# Nanobody substitutions against a Silvanigrellales dienelactone hydrolase domain protein

A site that mixes greasy side chains with charged groups and loop backbone sets a binder two tasks: it must cover the nonpolar surface, and it must leave each polar group either solvated or paired. The site considered here, on a dienelactone hydrolase domain-containing protein from Silvanigrellales, is of this kind. Its helices and loops carry phenylalanine, methionine and leucine alongside glutamate, arginine and asparagine.

Target sequence: MSTPSWRLRMKTMDIEYRVDDTLCRGYLVEPNAQGAKLPGIIFYTDFWGVTERQKKTAEKLANMGAVVLVADMYGNQQCGKTFEDSGRLMNSVIKDNAVYKNRIVTPFELLKKNLHVNQNKLFSIGYCFGGASSLMLARIGEGLTGAISLHGLLTSHIRVSANKKMPKLLVLHGAQDPLVSDQDIKSFNEEMQGCHADYTFISFGNCKHAFSNAEAEENNMTSYSYSADKRSDVYIRQFLTENF

The binder is a 126-residue nanobody (VHH) with this starting sequence: EVQLLESGGGLVQPGGSLRLSCAASGFTSIGFLESWVRQAPGKGPEWVSGILLLSGRTYYADSVQGRFTISRDNSKNTLYLQMNSLRAEDTAVYYCARGLYSKFDPARKRLVIDSRGQGTLVTVSS

This is the structural model for those sequences.
Amino acid sequence: MSTPSWRLRMKTMDIEYRVDDTLCRGYLVEPNAQGAKLPGIIFYTDFWGVTERQKKTAEKLANMGAVVLVADMYGNQQCGKTFEDSGRLMNSVIKDNAVYKNRIVTPFELLKKNLHVNQNKLFSIGYCFGGASSLMLARIGEGLTGAISLHGLLTSHIRVSANKKMPKLLVLHGAQDPLVSDQDIKSFNEEMQGCHADYTFISFGNCKHAFSNAEAEENNMTSYSYSADKRSDVYIRQFLTENF
Amino acid sequence: EVQLLESGGGLVQPGGSLRLSCAASGFTSIGFLESWVRQAPGKGPEWVSGILLLSGRTYYADSVQGRFTISRDNSKNTLYLQMNSLRAEDTAVYYCARGLYSKFDPARKRLVIDSRGQGTLVTVSS
């Protein structure tokens, strides 16, 4: 099968790495930079894993002129087949804080070492579970320029100290998301203000969880919003390009 | 695999109070509505109350609103039901149960049960 002509300008590949005893396969997207170093974006997926939809989202991000690495949180690019299966996979990672930290940090450090990446322009982005992971990297990582979370959990077992220099943050939140309470939002604001973070928090008043995912099931917890999705694209682009 | 173990059932007079506990072990999902379901003799199961794990949002059947309080201690992975102003019609086997919030019908207050324990008997009798 021939490669479509539009893909000749961008390289995509699986990148293997180990986190403890687990073999992980990240998805790397490198635009053709003609020798220039580009910003790097670490991408944390929702709890479905490294799906084709999220690989395509990573490709769209890379088209802004960035090297994007999609982290493999579950190992072997496992994807959940059902909500319950994805929950089991996610639980296997988050039940141990050291495992969770290593699954977040290891691929980020790999991205930093990529020969096409400008180490002074590093970003994280994540959706749902990946939104929480993006914010966790901001709390525990080094050398991050900016972090973006979409419909992610806000609170963390690990709190940032007053002395932490946080990256610039963009948080895109659904006001009707049942997984995030008013107290979670208050606690997040107090944490970020306490360390003087430069952050922007946007609450979409009519949105539930997964508002940016066109494949989301319509139910009490999740619902796609075309307008919030498109506004999110605008906010993400502005945040990234003003800090590239 | 999740295991759910209820305790705290017993005999109580009308107007009395009782506190049920449910110890959970194994798999935990943030998408589950952790709930109490009861089954009175000769009747089908009735969802009583639920709580979302991380947000702490609570839901109650109309028949128990204002009398029962659901709560959770996340550090102990334990679900509680405080039952006050008990009535004879509250007599039932009470089960700790889990079902996806995405499948919970909030208008009819019905839960599609994914898993449940063996139950604890509450008898309200003078």
């Amino acid at each position: 099968m021939s490669t479509p002509s539009w893909r000749l300008r961008m390289k995509t590949m699986d990148i293997e790495y180990r986190v403890d005893d687990t073999l992980c396969r990240g998805y790397l997207v490198e635009p053709n930079a003609q020798g220039a170093k580009l910003p790097g974006i670490i991408f944390y997926t929702d709890f479905w894993g490294v799906t084709e939809r999220q690989k395509k989202t990573a490709e769209k991000l890379a088209n802004m002129g960035a090297v994007v690495l999609v982290a493999d949180m579950y190992g072997n690019q496992q994807c959940g087949k059902t909500f319950e299966d994805s929950g089991r996979l996610m639980n296997s990672v988050i039940k141990d804080n050291a495992v969770y930290k290593n699954r977040i940090v290891t691929p980020f450090e790999l991205l930093k070492k990529n020969l096409h990446v400008n180490q002074n322009k590093l970003f994280s982005i994540g959706y749902c579970f990946g939104g929480a992971s993006s914010l966790m990297l901001a709390r525990i990582g080094e050398g991050l320029t900016g972090a973006i979370s979409l419909h992610g959990l806000l609170t963390s077992h690990i709190r940032v100290s007053a002395n932490k220099k946080m990256p610039k943050l963009l948080v895109l939140h659904g006001a009707q998301d049942p997984l995030v309470s008013d107290q979670d939002i208050k606690s997040f604001n107090e944490e970020m203000q306490g360390c003087h973070a430069d952050y922007t928090f946007i609450s979409f008043g009519n949105c539930k969880h997964a508002f940016s995912n066109a494949e989301a099931e319509e139910n009490n917890m999740t619902s796609y919003s075309y307008s919030a999705d498109k506004r999110s694209d605008v906010y993400i682009r502005q945040f990234l390009t003003e800090n590239f | 695999e999740v295991q759910l173990l209820e305790s705290g059932g017993g005999l109580v007079q009308p107007g009395g109070s009782l506190r049920l506990s449910c110890a959970a072990s194994g798999f935990t999902s943030i998408g589950f509505l952790e709930s109490w379901v009861r089954q009175a003799p000769g009747k089908g199961p009735e969802w009583v109350s639920g709580i979302l794990l991380l947000s702490g949002r609570t839901y109650y059947a109309d028949s128990v609103q204002g009398r029962f309080t659901i709560s959770r201690d996340n550090s102990k992975n334990t679900l509680y039901l405080q039952m006050n102003s008990l009535r004879a019609e509250d007599t039932a086997v009470y089960y700790c149960a889990r079902g996806l919030y995405s499948k919970f019908d909030p208008a009819r207050k019905r839960l599609v049960i994914d898993s449940r324990g063996q139950g604890t008997l509450v008898t309200v009798s003078s």

All structures and binding effects described here are computed, and none is an experimental measurement. Residues are numbered sequentially along each chain, without an antibody numbering scheme. Each round makes substitutions in the incumbent, the best binder so far, and is judged against it.

## Round 1: F104I

Replacing Phe104 in the binder's CDR3 with isoleucine is predicted to be harmful. A flat aromatic ring gives way to a smaller, branched side chain. Neither the starting design nor this variant can be placed reliably on the target, so contacts cannot explain the loss. The start remains the incumbent.

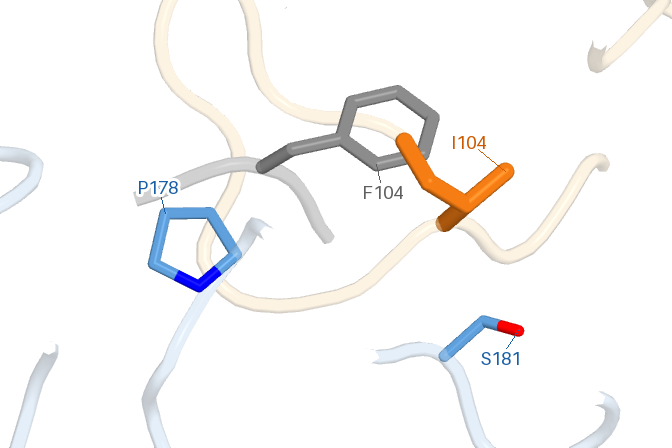
F104I near target Pro178 and Ser181, with the old binder laid onto the new pose, the old side chain in gray, the new one in orange and target residues in blue. In every panel, a dashed line is a polar contact in that particular model; only those that persist from model to model count as bonds in the text.

## Round 2: L54W+S102T+D114T

Predicted affinity is about the same with L54W+S102T+D114T, although this variant does take up a defined pose. Trp54 in CDR2 lies against target Met90, Cys128, Phe129, Leu153 and Leu179, a nonpolar setting that suits an indole ring. In CDR3, Thr102 meets target Asn219 and Met221, while Thr114 makes no lasting contact. These contacts bring no net advantage, and the substitutions are not kept.

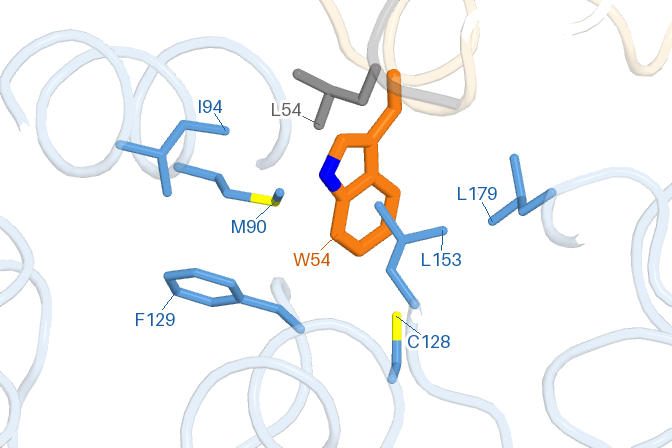
L54W with target Met90, Cys128, Phe129, Leu153 and Leu179, the old binder superposed on the new pose.

## Round 3: K103Y

K103Y lowers predicted affinity and is dropped. It exchanges a flexible, positively charged CDR3 side chain for a neutral aromatic one. The lost charge may matter, but there is no dependable pose on which to check that idea.

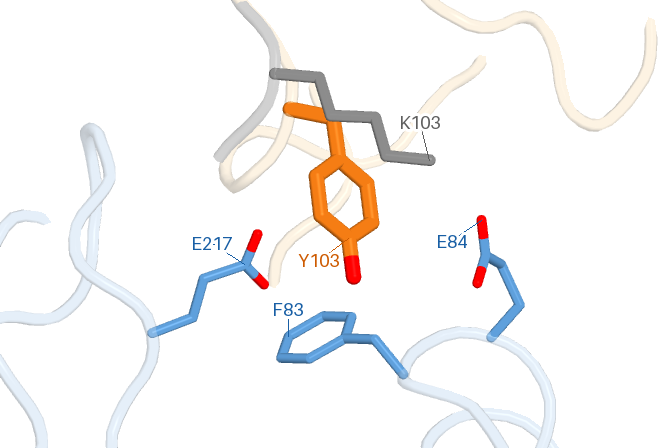
K103Y beside target Phe83, Glu84 and Glu217.

## Round 4: K103N

K103N, at the same position, is also predicted to be harmful, and the binding mode remains unresolved. Since both a large aromatic residue and a small polar one do worse, lysine's charge or reach is plausibly useful here. The binder keeps Lys103.

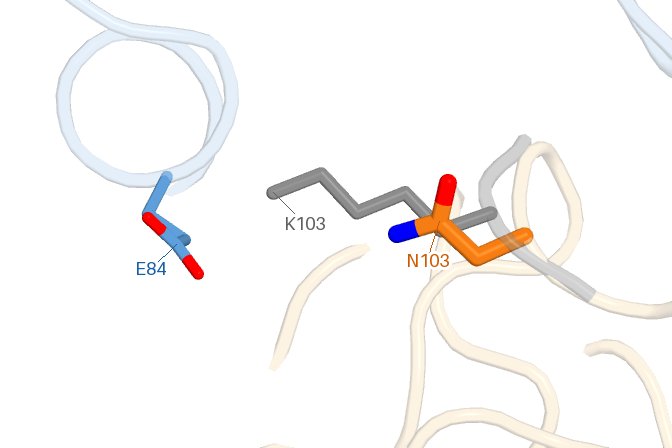
K103N and target Glu84.

## Round 5: T28I+S55D+L100H

With T28I+S55D+L100H, predicted affinity is lower. The set removes a hydroxyl from CDR1, adds a negative charge to CDR2 and puts an imidazole in place of a CDR3 leucine. No reliable pose emerges, and the loss cannot be assigned to any one change. The incumbent stays.

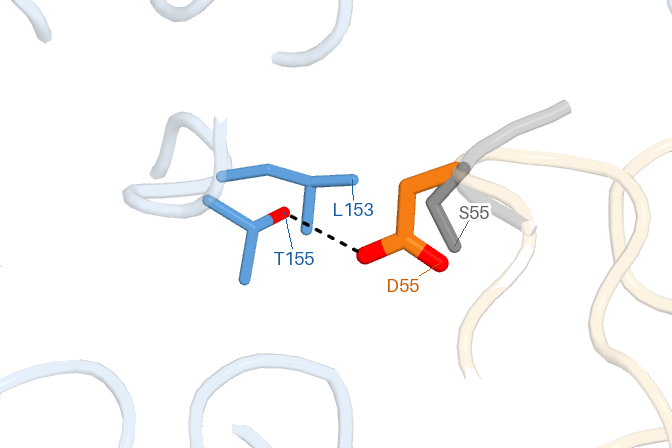
S55D near target Leu153 and Thr155, with the old binder overlaid on the new pose.

## Round 6: F27W+T28R+S55Q

The combination F27W+T28R+S55Q is predicted to be harmful and is set aside. All three side chains grow: CDR1 gains a larger ring and a positive charge, and CDR2 gains an amide. Crowding is conceivable, but the binder's placement is too uncertain to show it.

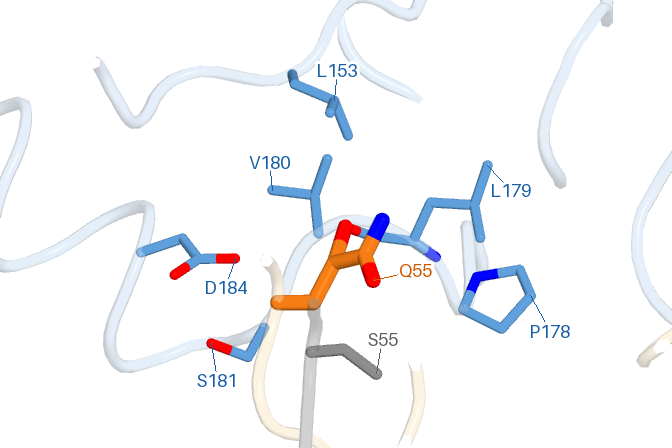
S55Q with target Leu153, Pro178, Leu179, Val180, Ser181 and Asp184.

## Round 7: T28Q+L54V+F104L

Predicted affinity falls with T28Q+L54V+F104L, so the incumbent is unchanged. A longer polar residue enters CDR1, while nonpolar side chains in CDR2 and CDR3 shrink. As in round 1, losing the binder's Phe104 ring accompanies a worse result, but here its effect is mixed with the others, and there are no trustworthy contacts to consult.

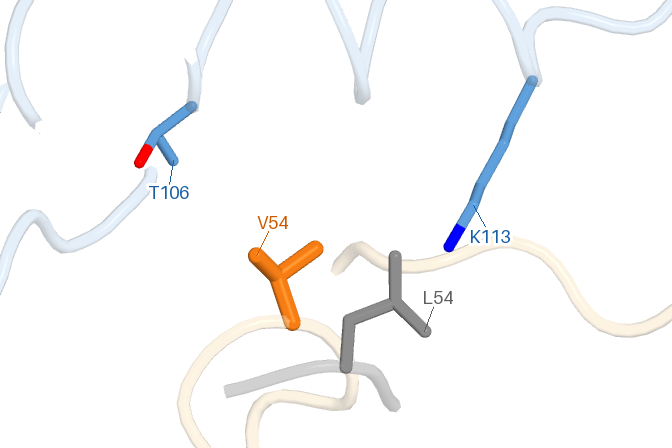
L54V and target Thr106 and Lys113, with the old binder laid onto the new pose.

## Round 8: Y101F

Y101F is predicted to be harmless, though it brings no clear gain. The variant has a defined pose in which Phe101 of CDR3 rests against target Pro178 and Asn220, and its backbone hydrogen-bonds to Asn220. Neither interaction needs a hydroxyl on the ring, which may be why the two residues perform alike. The incumbent retains Tyr101.

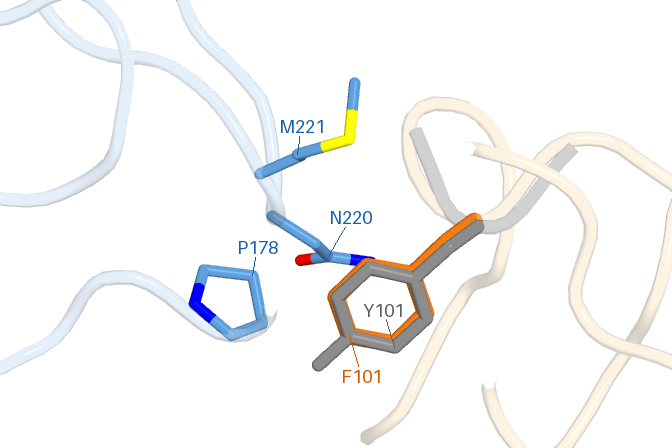
Y101F beside target Pro178, Asn220 and Met221.

## Round 9: F27T+T28H+S55I

The variant carrying F27T+T28H+S55I has lower predicted affinity and is not retained. CDR1 loses a phenyl ring and gains an imidazole next door, while a small polar CDR2 residue becomes branched and greasy. Without a settled pose, the cause remains open.

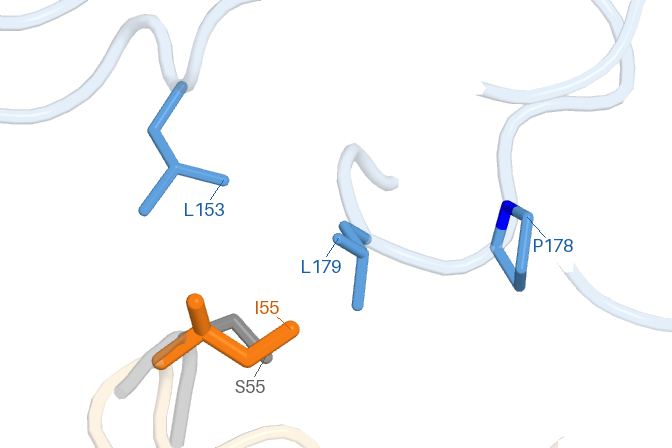
S55I near target Leu153, Pro178 and Leu179, with the old binder superposed on the new pose.

## Round 10: S29W

S29W is predicted to be harmful, and the binder keeps Ser29. Tryptophan needs far more room than serine and could disturb the shape of CDR1. That is an inference from size alone, as the complex cannot be modelled with confidence.

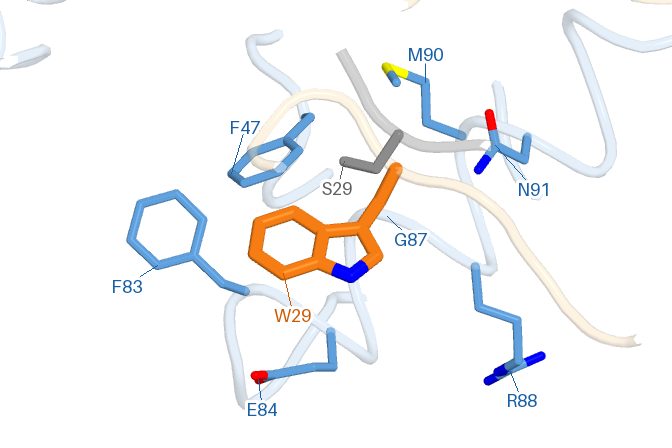
S29W with target Phe47, Phe83, Glu84, Gly87, Arg88, Met90 and Asn91.

## Round 11: S102G

S102G gives lower predicted affinity. Glycine removes a side chain from CDR3 and frees its backbone, which may make the loop more costly to order on binding. No reliable contacts are available to test this, and the starting design is still the incumbent.

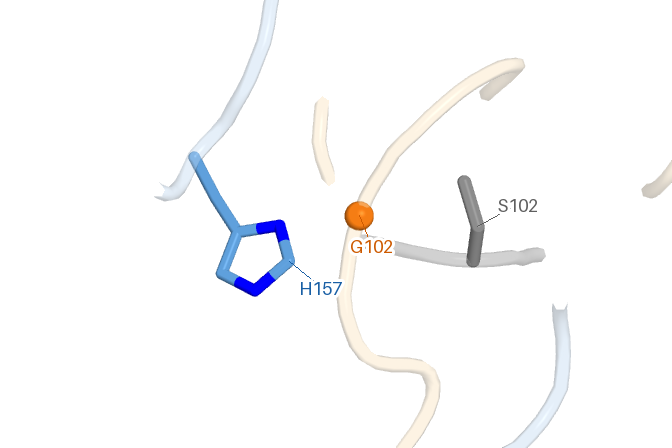
S102G and target His157, with the old binder overlaid on the new pose.

## Round 12: T28I+L53I+L100N

Together, T28I+L53I+L100N are predicted to be helpful, and the variant becomes the incumbent. Unlike the start, it has a defined pose, yet the new residues make little contact. Ile28 in CDR1 grazes target Gly87 and Asn91, Asn100 in CDR3 brushes target Phe83 and Met221, and Ile53 in CDR2 has no persistent partner on the target.

Such light contacts do not explain the gain, which may instead come from altered loop shapes. No single substitution can be credited, and T28I also appears in the unfavorable set of round 5.

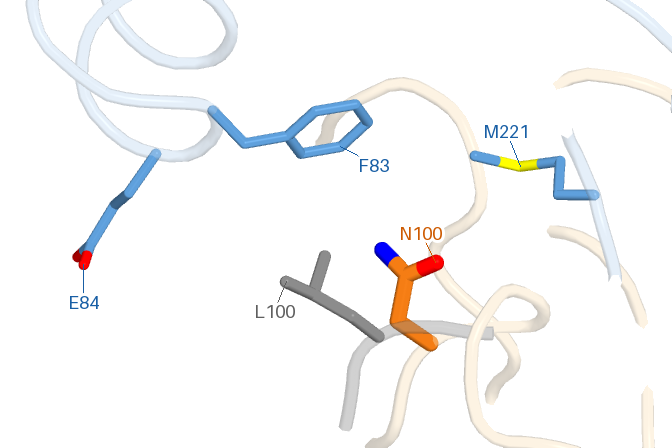
L100N beside target Phe83, Glu84 and Met221.

## Round 13: L54A

Predicted affinity is higher with L54A, which is carried forward. The binder's Leu54 only skims target Met90, Leu153 and Thr155, whereas Ala54 sits against target Leu179. Its CDR2 neighbors engage as well: Ser55 now meets target Val180, and Arg57 hydrogen-bonds to the backbone of target Pro178 and Val180. In exchange, Ile30 in CDR1 loses contact with target Phe83 and Met221.

The short methyl group seems to let CDR2 settle against this target loop. Valine and tryptophan give no gain at this position in earlier rounds, though both come with other substitutions and in a different background.

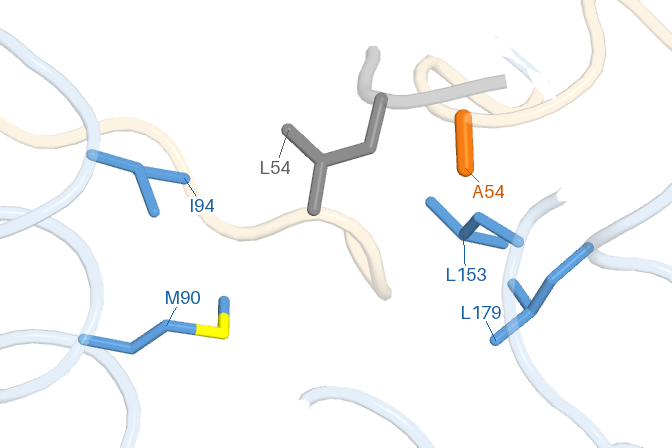
L54A with target Met90, Ile94, Leu153 and Leu179.

## Round 14: G31F

G31F is predicted to be helpful and joins the incumbent. Gly31 in CDR1 has no side chain and only just reaches target Phe83 and Met221. Phe31 nestles among target Phe47, Phe83, Met90, Leu179 and Met221. Aromatic rings and pliable methionines are good partners for a phenyl group, so the gain probably comes from filling a hydrophobic pocket that glycine leaves open.

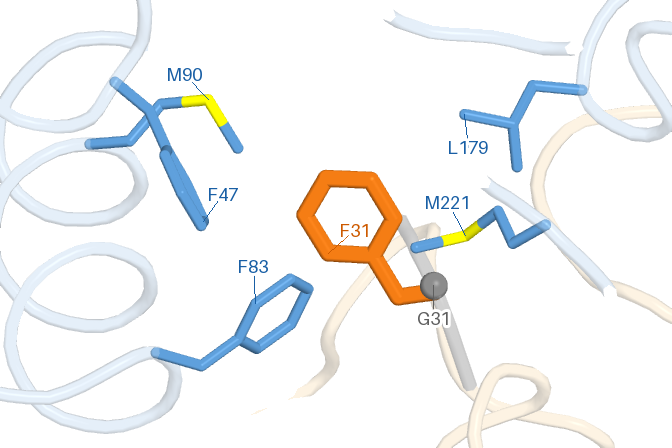
G31F among target Phe47, Phe83, Met90, Leu179 and Met221.

## Round 15: F27T+L52Y+F104N

Predicted affinity is far lower with F27T+L52Y+F104N, and the incumbent stands. In CDR1, Phe27 covers Gly87, Arg88 and Asn91 on a target helix, while Thr27 reaches only Asn91. In CDR2, Tyr52 keeps the leucine's contacts with target Pro178 and Leu179 and adds Met221. In CDR3, the backbone hydrogen bond from Phe104 to target Asn220 disappears, leaving Asn104 without a stable contact. Asparagine has the same backbone groups, so this suggests that the loop moves.

The effects spread. Binder Phe31 trades target Met221 for Cys128, and target Pro178 loses both its hydrogen bond from binder Arg57 and its contact with binder Tyr101. New contacts from binder Phe32 to target Phe83 and from binder Ser55 to target Ser181 do not make up the difference. The bulkier Tyr52 may displace its neighbors, but any of the three substitutions could contribute.

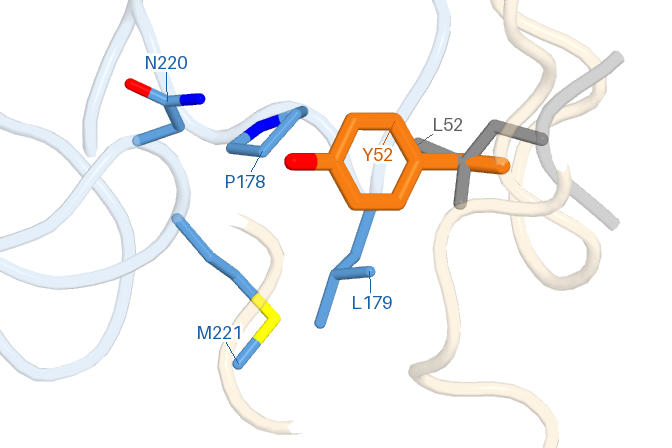
L52Y beside target Pro178, Leu179, Asn220 and Met221.

## Round 16: F27M

F27M is predicted to be harmless, leaving modelled affinity about level. Met27 in CDR1 still lies against target Arg88 and Asn91 but gives up the ring's contact with Gly87. A long nonpolar side chain apparently covers this helix about as well as an aromatic one. The incumbent keeps Phe27.

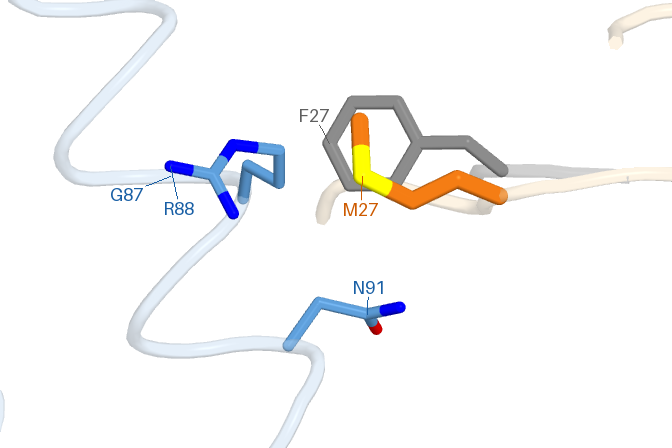
F27M with target Gly87, Arg88 and Asn91.

## Final design: T28I+G31F+L53I+L54A+L100N

The best design overall is the incumbent from round 14. Its predicted affinity is far higher than that of the start, and its interface is modelled with confidence.

Final sequence: EVQLLESGGGLVQPGGSLRLSCAASGFISIFFLESWVRQAPGKGPEWVSGILIASGRTYYADSVQGRFTISRDNSKNTLYLQMNSLRAEDTAVYYCARGNYSKFDPARKRLVIDSRGQGTLVTVSS

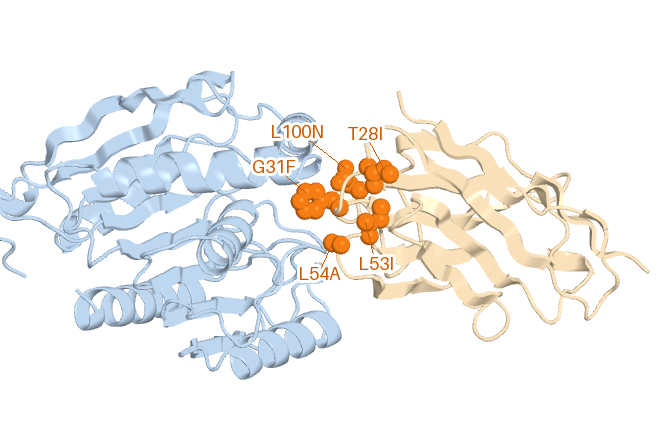
The whole final complex, with the target in pale blue, the binder in pale orange and the side chains that differ from the start as orange spheres.

## What this target wants from a binder

In CDR1, the predictions favor a large nonpolar side chain, here phenylalanine, at position 31 to fill the pocket formed by target Phe47, Phe83, Met90, Leu179 and Met221. Binder Ile30 adds cover over Met90, and either phenylalanine or methionine at position 27 suits the target helix at Arg88 and Asn91.

In CDR2, they favor a close fit to the target loop from Pro178 to Val180. A small residue, alanine, is preferred at position 54, with Leu52 supplying nonpolar contact and Ser55 and Arg57 hydrogen-bonding to the target backbone.

In CDR3, the favored design has an aromatic ring at position 101 against target Pro178 and Asn220, and a lysine at 103 that forms a salt bridge with target Glu84, consistent with the cost of both neutral replacements. The backbones of binder Tyr101 and Phe104 hydrogen-bond to target Asn220, while binder Asn100 and Ser102 meet target Phe83 and Met221, respectively. Asn100 is supported only as a set with Ile28 and Ile53.

Judged singly in the starting design, the changes to avoid are tryptophan at 29, glycine at 102, tyrosine or asparagine at 103 and isoleucine at 104. The predictions also weigh heavily against F27T+L52Y+F104N, which gains some packing but gives up hydrogen bonds to target Pro178 and Asn220.